The target is an ATPase of the T2SS/T4P/T4SS family from Lysinibacillus, possibly a single domain of it. Its site is a mostly helical surface, bordered by loops and a strand, and the binder is a nanobody.

Target sequence: MQNFESVVERKCEQLLLKAYHFGASDLLLVPESGRYRIYFRKYDKLLQAGELPNNLAERMISFYKFSAALDISERRKPQSGSFQKAMEQDQYAFRVSTLPSVFLKESLIIL

Starting nanobody: QVQLVESGGGLVQPGRSLRLSCAASGYTFKDSLLAWYRQAPGKQRELVASITISGGTGYADSVKGRFTISRDNGKNTVYLQMNSLKPEDTAVYYCNVYLRDYWGQGTQVTVSS

Backbone model:
Amino acid sequence: MQNFESVVERKCEQLLLKAYHFGASDLLLVPESGRYRIYFRKYDKLLQAGELPNNLAERMISFYKFSAALDISERRKPQSGSFQKAMEQDQYAFRVSTLPSVFLKESLIIL
Amino acid sequence: QVQLVESGGGLVQPGRSLRLSCAASGYTFKDSLLAWYRQAPGKQRELVASITISGGTGYADSVKGRFTISRDNGKNTVYLQMNSLKPEDTAVYYCNVYLRDYWGQGTQVTVSS
């Protein structure tokens, strides 16, 4: 039986691939008024690339934090780490940063 | 009934290597994200290394470049290769399945001259 973690991982990987093909230098997930917004940074501009419901966004953030060996339960302090992933035959390193937000939510930045 | 059994720990001198293994029974690792944690006396348990379903890996800064996580789904086993061991690596090491409350007894690693 396919579990939900496989679905979340696939969505996370597809989002990274989308940011990569867009040429973004950064991918951001930012909590805003009952949802998360997805931003790509390119040429020092933040461009909105989508939205996610809170529950899916939180699971995706947990996945990225876990992938970078960050403390998943810690939401009150900024954290930074990295993970490596093969994408389209090449190995890429991604840096993950978290920033605390309101109500113990977090912004996530992937470089 | 799920069991995780860690093995491969021991007492070693600084600079040496150990390879930890974790085998599962009653649970199949194939579609799970896996991790190694460690806990030193008087400290909180910390995530050391992670591996995703597709093989992506992450490491705590303190072990990056020295430790390597890998998995063998055919043997239902996750590994941690620990090179260039330091006294601060002394801890009980546990494997764990992401978002599951499955913990074994752990395996003790002691690095001392």
């Amino acid at each position: 039986m396919q579990n939900f973690e496989s679905v979340v991982e696939r969505k996370c990987e597809q989002l990274l691939l989308k940011a990569y093909h867009f040429g973004a230098s950064d991918l951001l997930l930012v909590p805003e008024s009952g949802r998360y917004r997805i931003y790509f940074r390119k040429y020092d501009k933040l461009l909105q690339a989508g939205e996610l419901p809170n529950n899916l966004a939180e699971r995706m953030i947990s996945f990225y934090k876990f992938s970078a060996a960050l403390d998943i339960s810690e939401r009150r302090k900024p954290q930074s780490g990295s993970f490596q992933k093969a994408m389209e035959q090449d190995q890429y390193a991604f840096r993950v940063s978290t920033l605390p937000s309101v109500f113990l939510k977090e912004s996530l930045i992937i470089l | 009934q799920v069991q995780l059994v860690e093995s491969g720990g021991g007492l070693v001198q600084p600079g040496r290597s150990l390879r930890l293994s974790c085998a599962a029974s009653g649970y199949t690792f194939k579609d799970s994200l896996l991790a190694w944690y460690r806990q030193a006396p008087g400290k909180q348990r910390e995530l050391v290394a992670s591996i995703t379903i597709s093989g992506g890996t992450g490491y705590a800064d303190s072990v990056k470049g020295r430790f390597t996580i890998s998995r063998d789904n055919g043997k239902n086993t996750v590994y941690l290769q620990m090179n260039s061991l330091k006294p601060e690596d002394t801890a009980v090491y546990y494997c764990n399945v992401y978002l599951r409350d499955y913990w074994g007894q752990g395996t003790q690693v002691t690095v001392s001259s």

The site combines the target's acidic Glu5, Glu9 and Glu13 with its aromatic Phe63 and Phe66. Numbering runs sequentially along each chain and follows no antibody scheme. All structures and effects here come from computation, not experiment. Each candidate is compared with the parent sequence, the best design up to that point.

## Positions 31 and 53

What do D31I and I53L do together? In the nanobody's CDR1, Asp31 makes a backbone hydrogen bond to the target's Asn3, while Ile53 in CDR2 rests against Glu5 and Ser6 and bonds to Glu9 through its backbone.

Predicted affinity is far lower. The candidate cannot be placed reliably on the target, and neither substitution can be singled out.

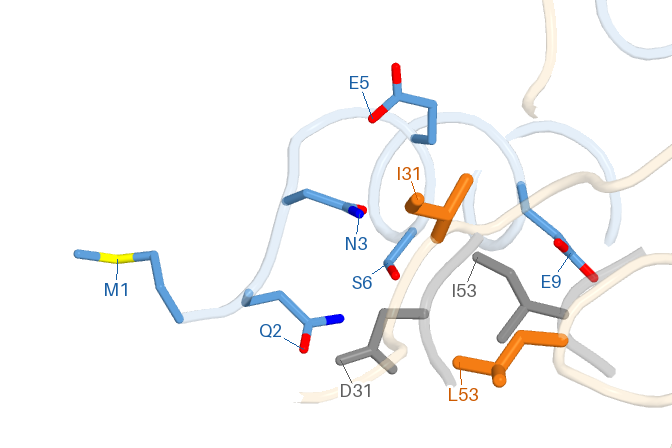
D31I and I53L overlaid on the parent's pose near Asn3, Glu5, Ser6 and Glu9, with old side chains gray, new ones orange and target residues blue. In every panel, a dashed line is a polar contact in that particular model; the text follows the consensus of the predictions, so the two can differ.

## Tyrosine at 31

How does D31Y fare alone, given that Asp31 holds the target's Asn3 by a backbone bond?

Again predicted affinity falls steeply, with no dependable pose. Tyrosine has the same backbone atoms, so aspartate's small size or charge may matter, though the contacts do not say which.

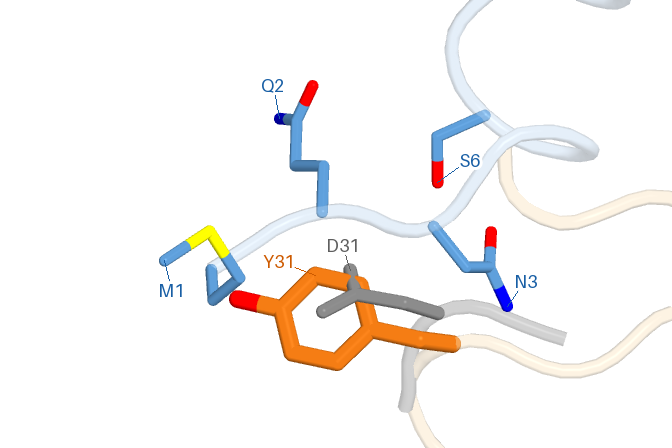
D31Y beside the target's Asn3 and Ser6.

## Methionine at 98

What follows from Y98M in CDR3, where Tyr98 lies against the target's Glu5, Ser62, Phe66 and Ile72?

The candidate has much lower predicted affinity and an uncertain placement. A flexible methionine probably cannot replace a flat, hydroxyl-bearing ring in this spot.

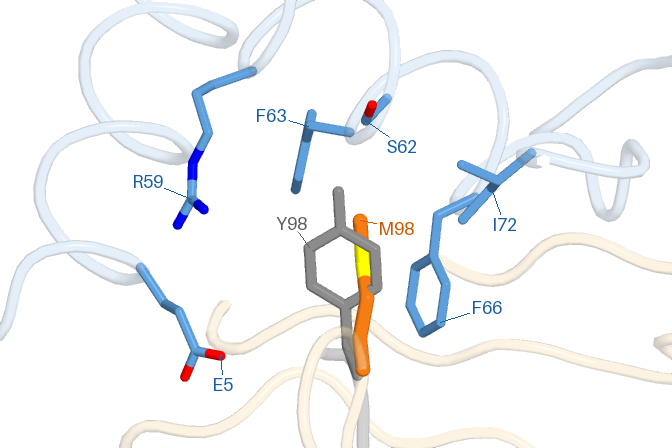
Y98M among the target's Glu5, Ser62, Phe66 and Ile72.

## Phenylalanine at 99

Next door, Leu99 only grazes the target's Glu5. What does L99F change?

Predicted affinity is higher, and this becomes the parent sequence. Phe99 packs against both Phe4 and Glu5, although the nanobody's Tyr98 loses touch with Ser62. The longer side chain likely covers surface that leucine misses.

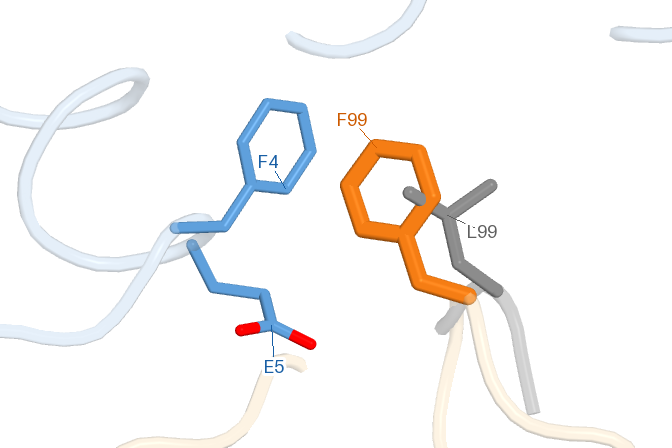
L99F next to the target's Phe4 and Glu5.

## Isoleucine at 99

With Phe99 lying on the target's Phe4 and Glu5, what is the effect of F99I?

It lowers predicted affinity, so Phe99 stays. Isoleucine meets Glu5 but not Phe4, which suggests that reach counts here.

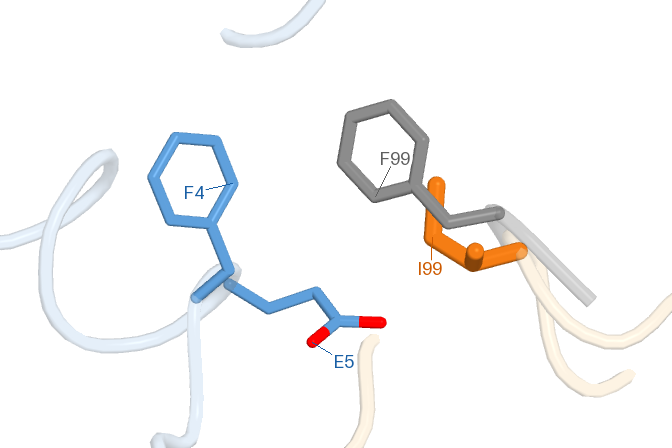
F99I with the target's Phe4 and Glu5.

## Positions 31, 58 and 98

What if D31N, G58E and Y98F arrive together? Asp31 bonds to the target's Asn3, Gly58 in CDR2 pairs backbone to backbone with Ser67, and Tyr98 touches Phe66 and Ile72.

Predicted affinity drops a long way, and no trustworthy pose emerges. Glutamate may crowd the backbone pairing, but any of the three could be responsible.

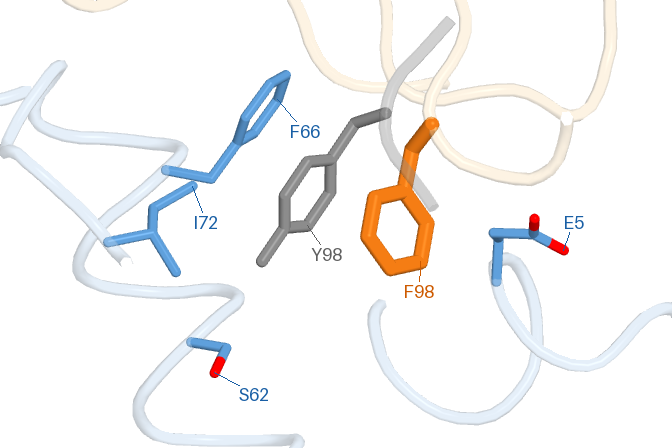
Y98F overlaid on the parent's pose, near the target's Phe66 and Ile72.

## Positions 33 and 57

Leu33 in CDR1 sits on the target's Glu5, Phe63 and Phe66, and Thr57 in CDR2 pairs its backbone with Gln84. Where do L33F and T57I lead?

They lead to far lower predicted affinity, without a credible pose. A third ring might crowd the two target phenylalanines, though T57I is not ruled out.

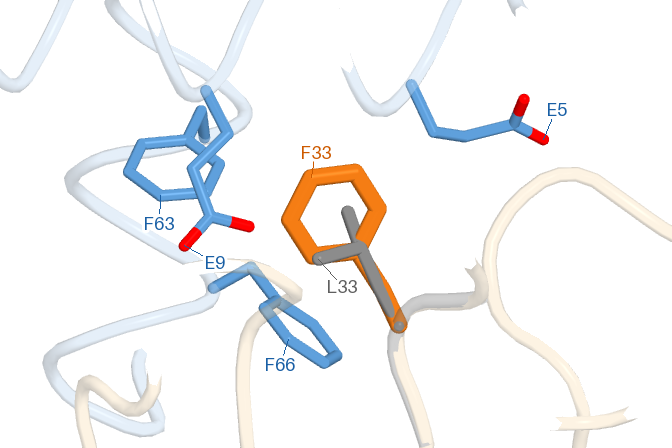
L33F overlaid on the parent's pose, by the target's Glu5, Phe63 and Phe66.

## Aspartate at 100

Arg100 in CDR3 forms a salt bridge with the target's Glu5. How does R100D play out?

Predicted affinity is much lower, and the pose is unresolved. Reversing the charge presumably turns attraction to Glu5 into repulsion.

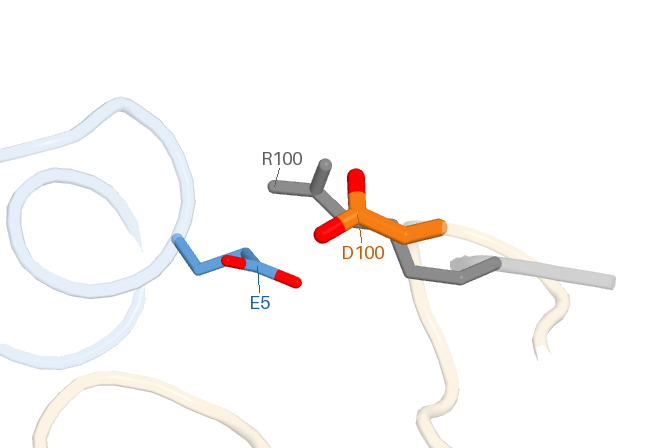
R100D near the target's Glu5.

## Positions 53, 98 and 99

What comes of I53V, Y98F and F99D? Ile53 contacts the target's Glu5, Ser6 and Glu9, Tyr98 contacts Phe66 and Ile72, and Phe99 contacts Phe4 and Glu5.

The trio gives sharply lower predicted affinity and no reliable placement. An acid beside Glu5 is a plausible culprit, but the other substitutions may contribute.

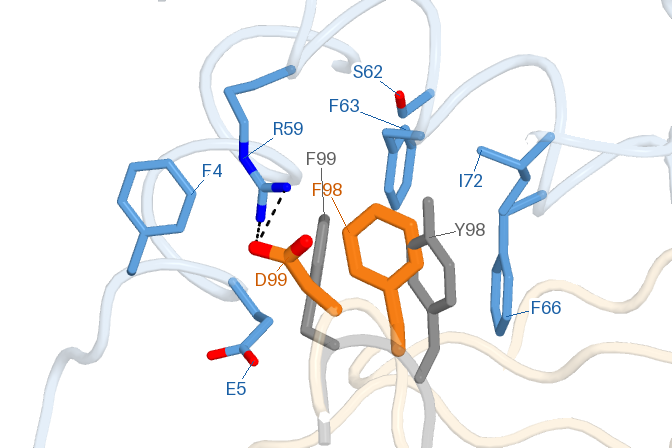
Y98F and F99D amid the target's Phe4, Glu5, Phe66 and Ile72.

## Positions 29, 99 and 100

How about F29L, F99R and R100K? Phe29 in CDR1 has no lasting target contact, Phe99 rests on Phe4 and Glu5, and Arg100 pairs with Glu5.

Predicted affinity is higher, and all three enter the parent sequence. Arg99 takes over the salt bridge to Glu5 and lies along the target's Arg59 despite their like charges. Leu29 and Lys100 make no persistent contact, while Tyr98 now touches Glu5. Position 99 may be a better place for the positive charge, though no candidate isolates it.

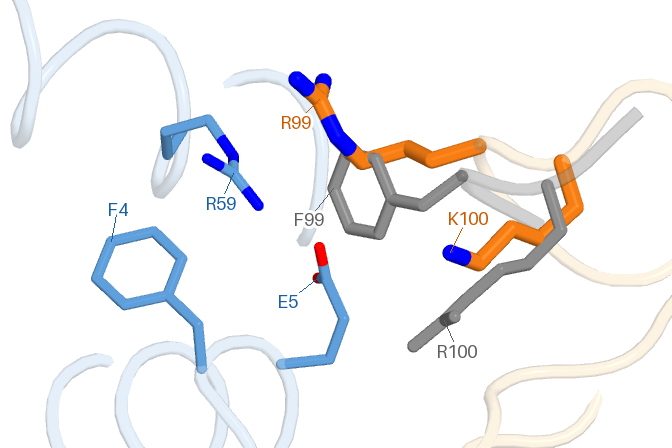
F99R and R100K with the target's Phe4, Glu5 and Arg59.

## Positions 52 and 58

In CDR2, Thr52 hydrogen-bonds to the target's Glu9 and touches Phe63, while Gly58 pairs with Ser67. What happens with T52V and G58A?

Predicted affinity is far lower. Val52 packs against Glu9, Phe63, Phe66 and Ser67, and Ala58 against Ala68 and Ala69, but both original hydrogen bonds vanish. So do those from the nanobody's Ser50 to Ser67, Ser54 to Lys85 and Thr57 to Gln84. Extra packing apparently cannot repay the loss of this network.

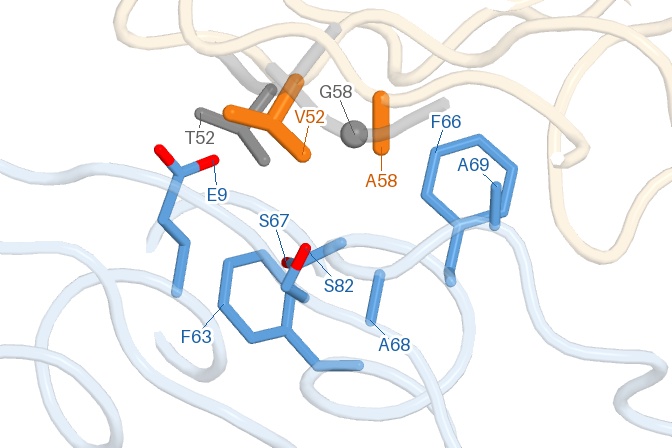
T52V and G58A facing the target's Glu9, Phe63, Ser67, Ala68 and Ala69.

## Positions 51 and 98

What do I51F and Y98R bring? Ile51 in CDR2 just brushes the target's Phe66, and Tyr98 lies on Glu5, Ser62, Phe66 and Ile72.

The pair has much lower predicted affinity, and its pose is unreliable. Arginine may suit this largely nonpolar spot poorly, or the bulkier Phe51 may distort CDR2.

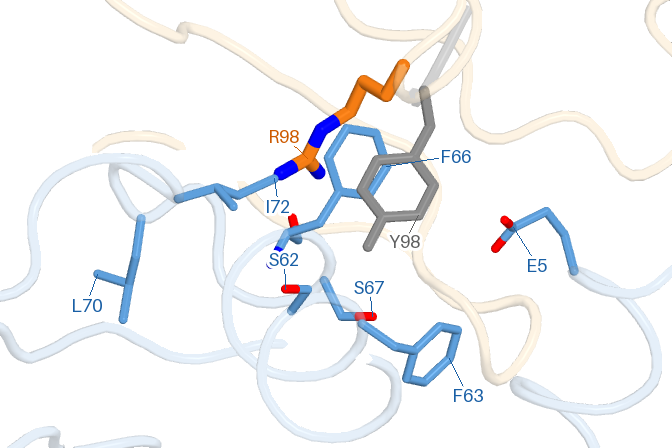
Y98R overlaid on the parent's pose, among the target's Glu5, Ser62, Phe66 and Ile72.

## Valine at 53

What does I53V do by itself, where Ile53 packs against the target's Glu5, Ser6 and Glu9?

Removing one methyl group makes predicted affinity far lower. Val53 keeps the backbone bond to Glu9 but loses the packing, and the nanobody's Asp31 lets go of Asn3. Isoleucine's shape seems to help seat this edge of the interface.

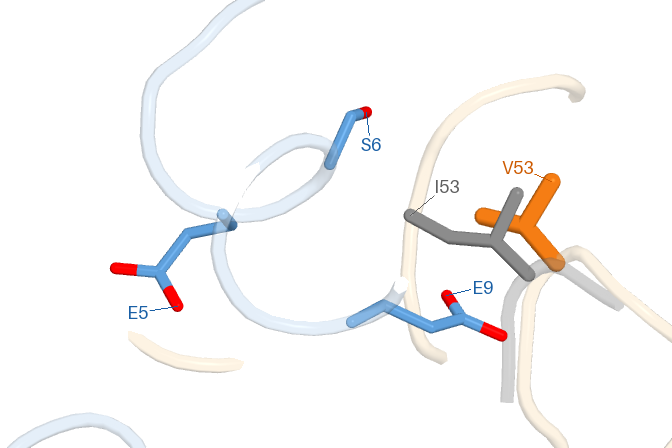
I53V against the target's Glu5, Ser6 and Glu9.

## Leucine at 52

Thr52 bonds to the target's Glu9 and touches Phe63. What is the result of T52L?

There is a large fall in predicted affinity. Leu52 packs against Phe63, Phe66 and Ser67 but cannot bond to Glu9, and the nanobody's Gly58 loses its pairing with Ser67. As with valine, the missing hydroxyl is a likely cause.

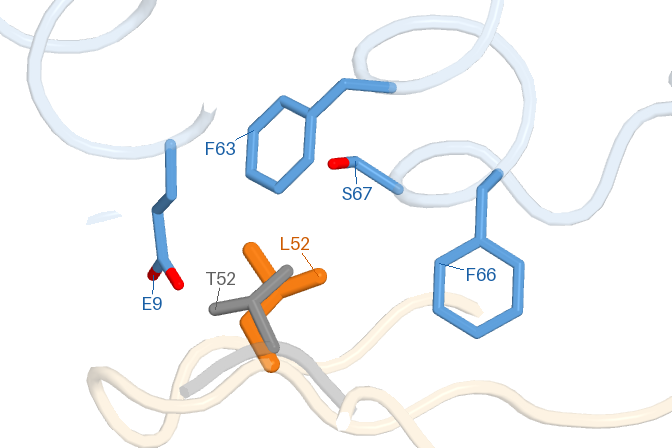
T52L among the target's Glu9, Phe63, Phe66 and Ser67.

## Histidine at 57

Thr57 meets the target's Gln84 backbone to backbone. Does T57H matter?

Predicted affinity is essentially unchanged, so Thr57 remains. His57 keeps the pairing and adds packing and another hydrogen bond with Gln84. Those additions bring no evident gain, suggesting that the backbone does the main work.

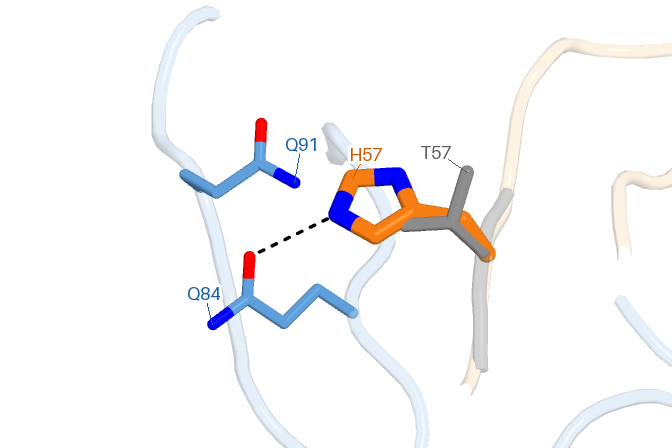
T57H near the target's Gln84 and Gln91.

## Positions 33 and 54

What about L33P with S54R? Leu33 rests on the target's Phe63 and Phe66, and Ser54 in CDR2 hydrogen-bonds to Glu9, Glu13 and Lys85.

Predicted affinity is higher, and both are kept. Pro33 retains both aromatic contacts, and Tyr98 gains one with Phe63. Arg54 keeps the backbone bond to Glu9, lies along Glu9 and Glu13, and forms a salt bridge with Glu13, despite nearing the positive Lys85. Charge pairing and a stiffer CDR1 could each help, but their shares are unknown.

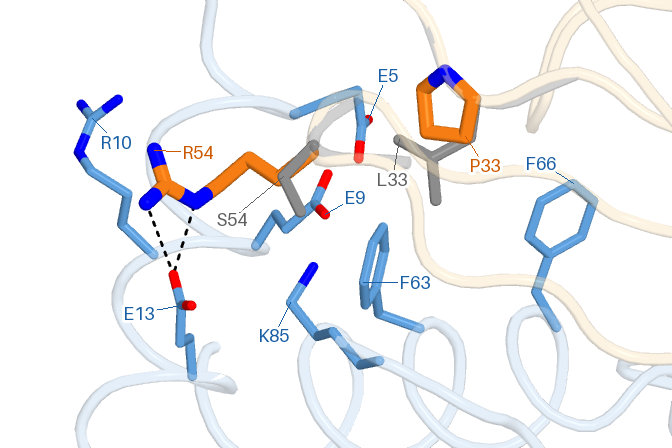
S54R and L33P with the target's Glu9, Glu13, Phe63, Phe66 and Lys85.

## What this target wants

That candidate is the best overall, carrying F29L, L33P, S54R, L99R and R100K. Its modelled interface is confident, and its predicted affinity is far higher than the starting nanobody's.

Final nanobody: QVQLVESGGGLVQPGRSLRLSCAASGYTLKDSPLAWYRQAPGKQRELVASITIRGGTGYADSVKGRFTISRDNGKNTVYLQMNSLKPEDTAVYYCNVYRKDYWGQGTQVTVSS

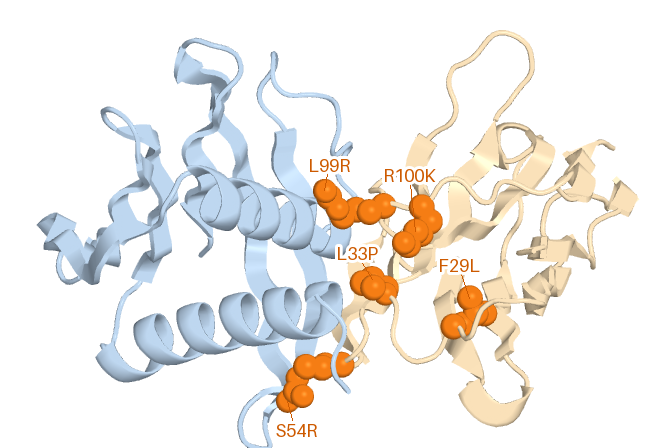
The final complex, with the target pale blue, the nanobody pale orange and side chains that differ from the start as orange spheres.

The predictions favor long, positive side chains facing the target's acids, with the nanobody's Arg99 at Glu5 and Arg54 at Glu13, although each arrived alongside other substitutions. Over the target's Phe63 and Phe66, they favor tyrosine at 98 and a compact nonpolar residue at 33, supported by the untested Ala35 and Leu47.

In CDR2, they favor a small hydroxyl-bearing residue at 52 for Glu9, isoleucine at 53, and intact backbone pairing from Thr57 and Gly58 to the target's Gln84 and Ser67. Asp31 is best retained, while position 57 tolerates histidine. The predictions argue against acidic side chains near Glu5, bulk at 31, trimming Ile53, and trading CDR2's hydrogen bonds for nonpolar contact.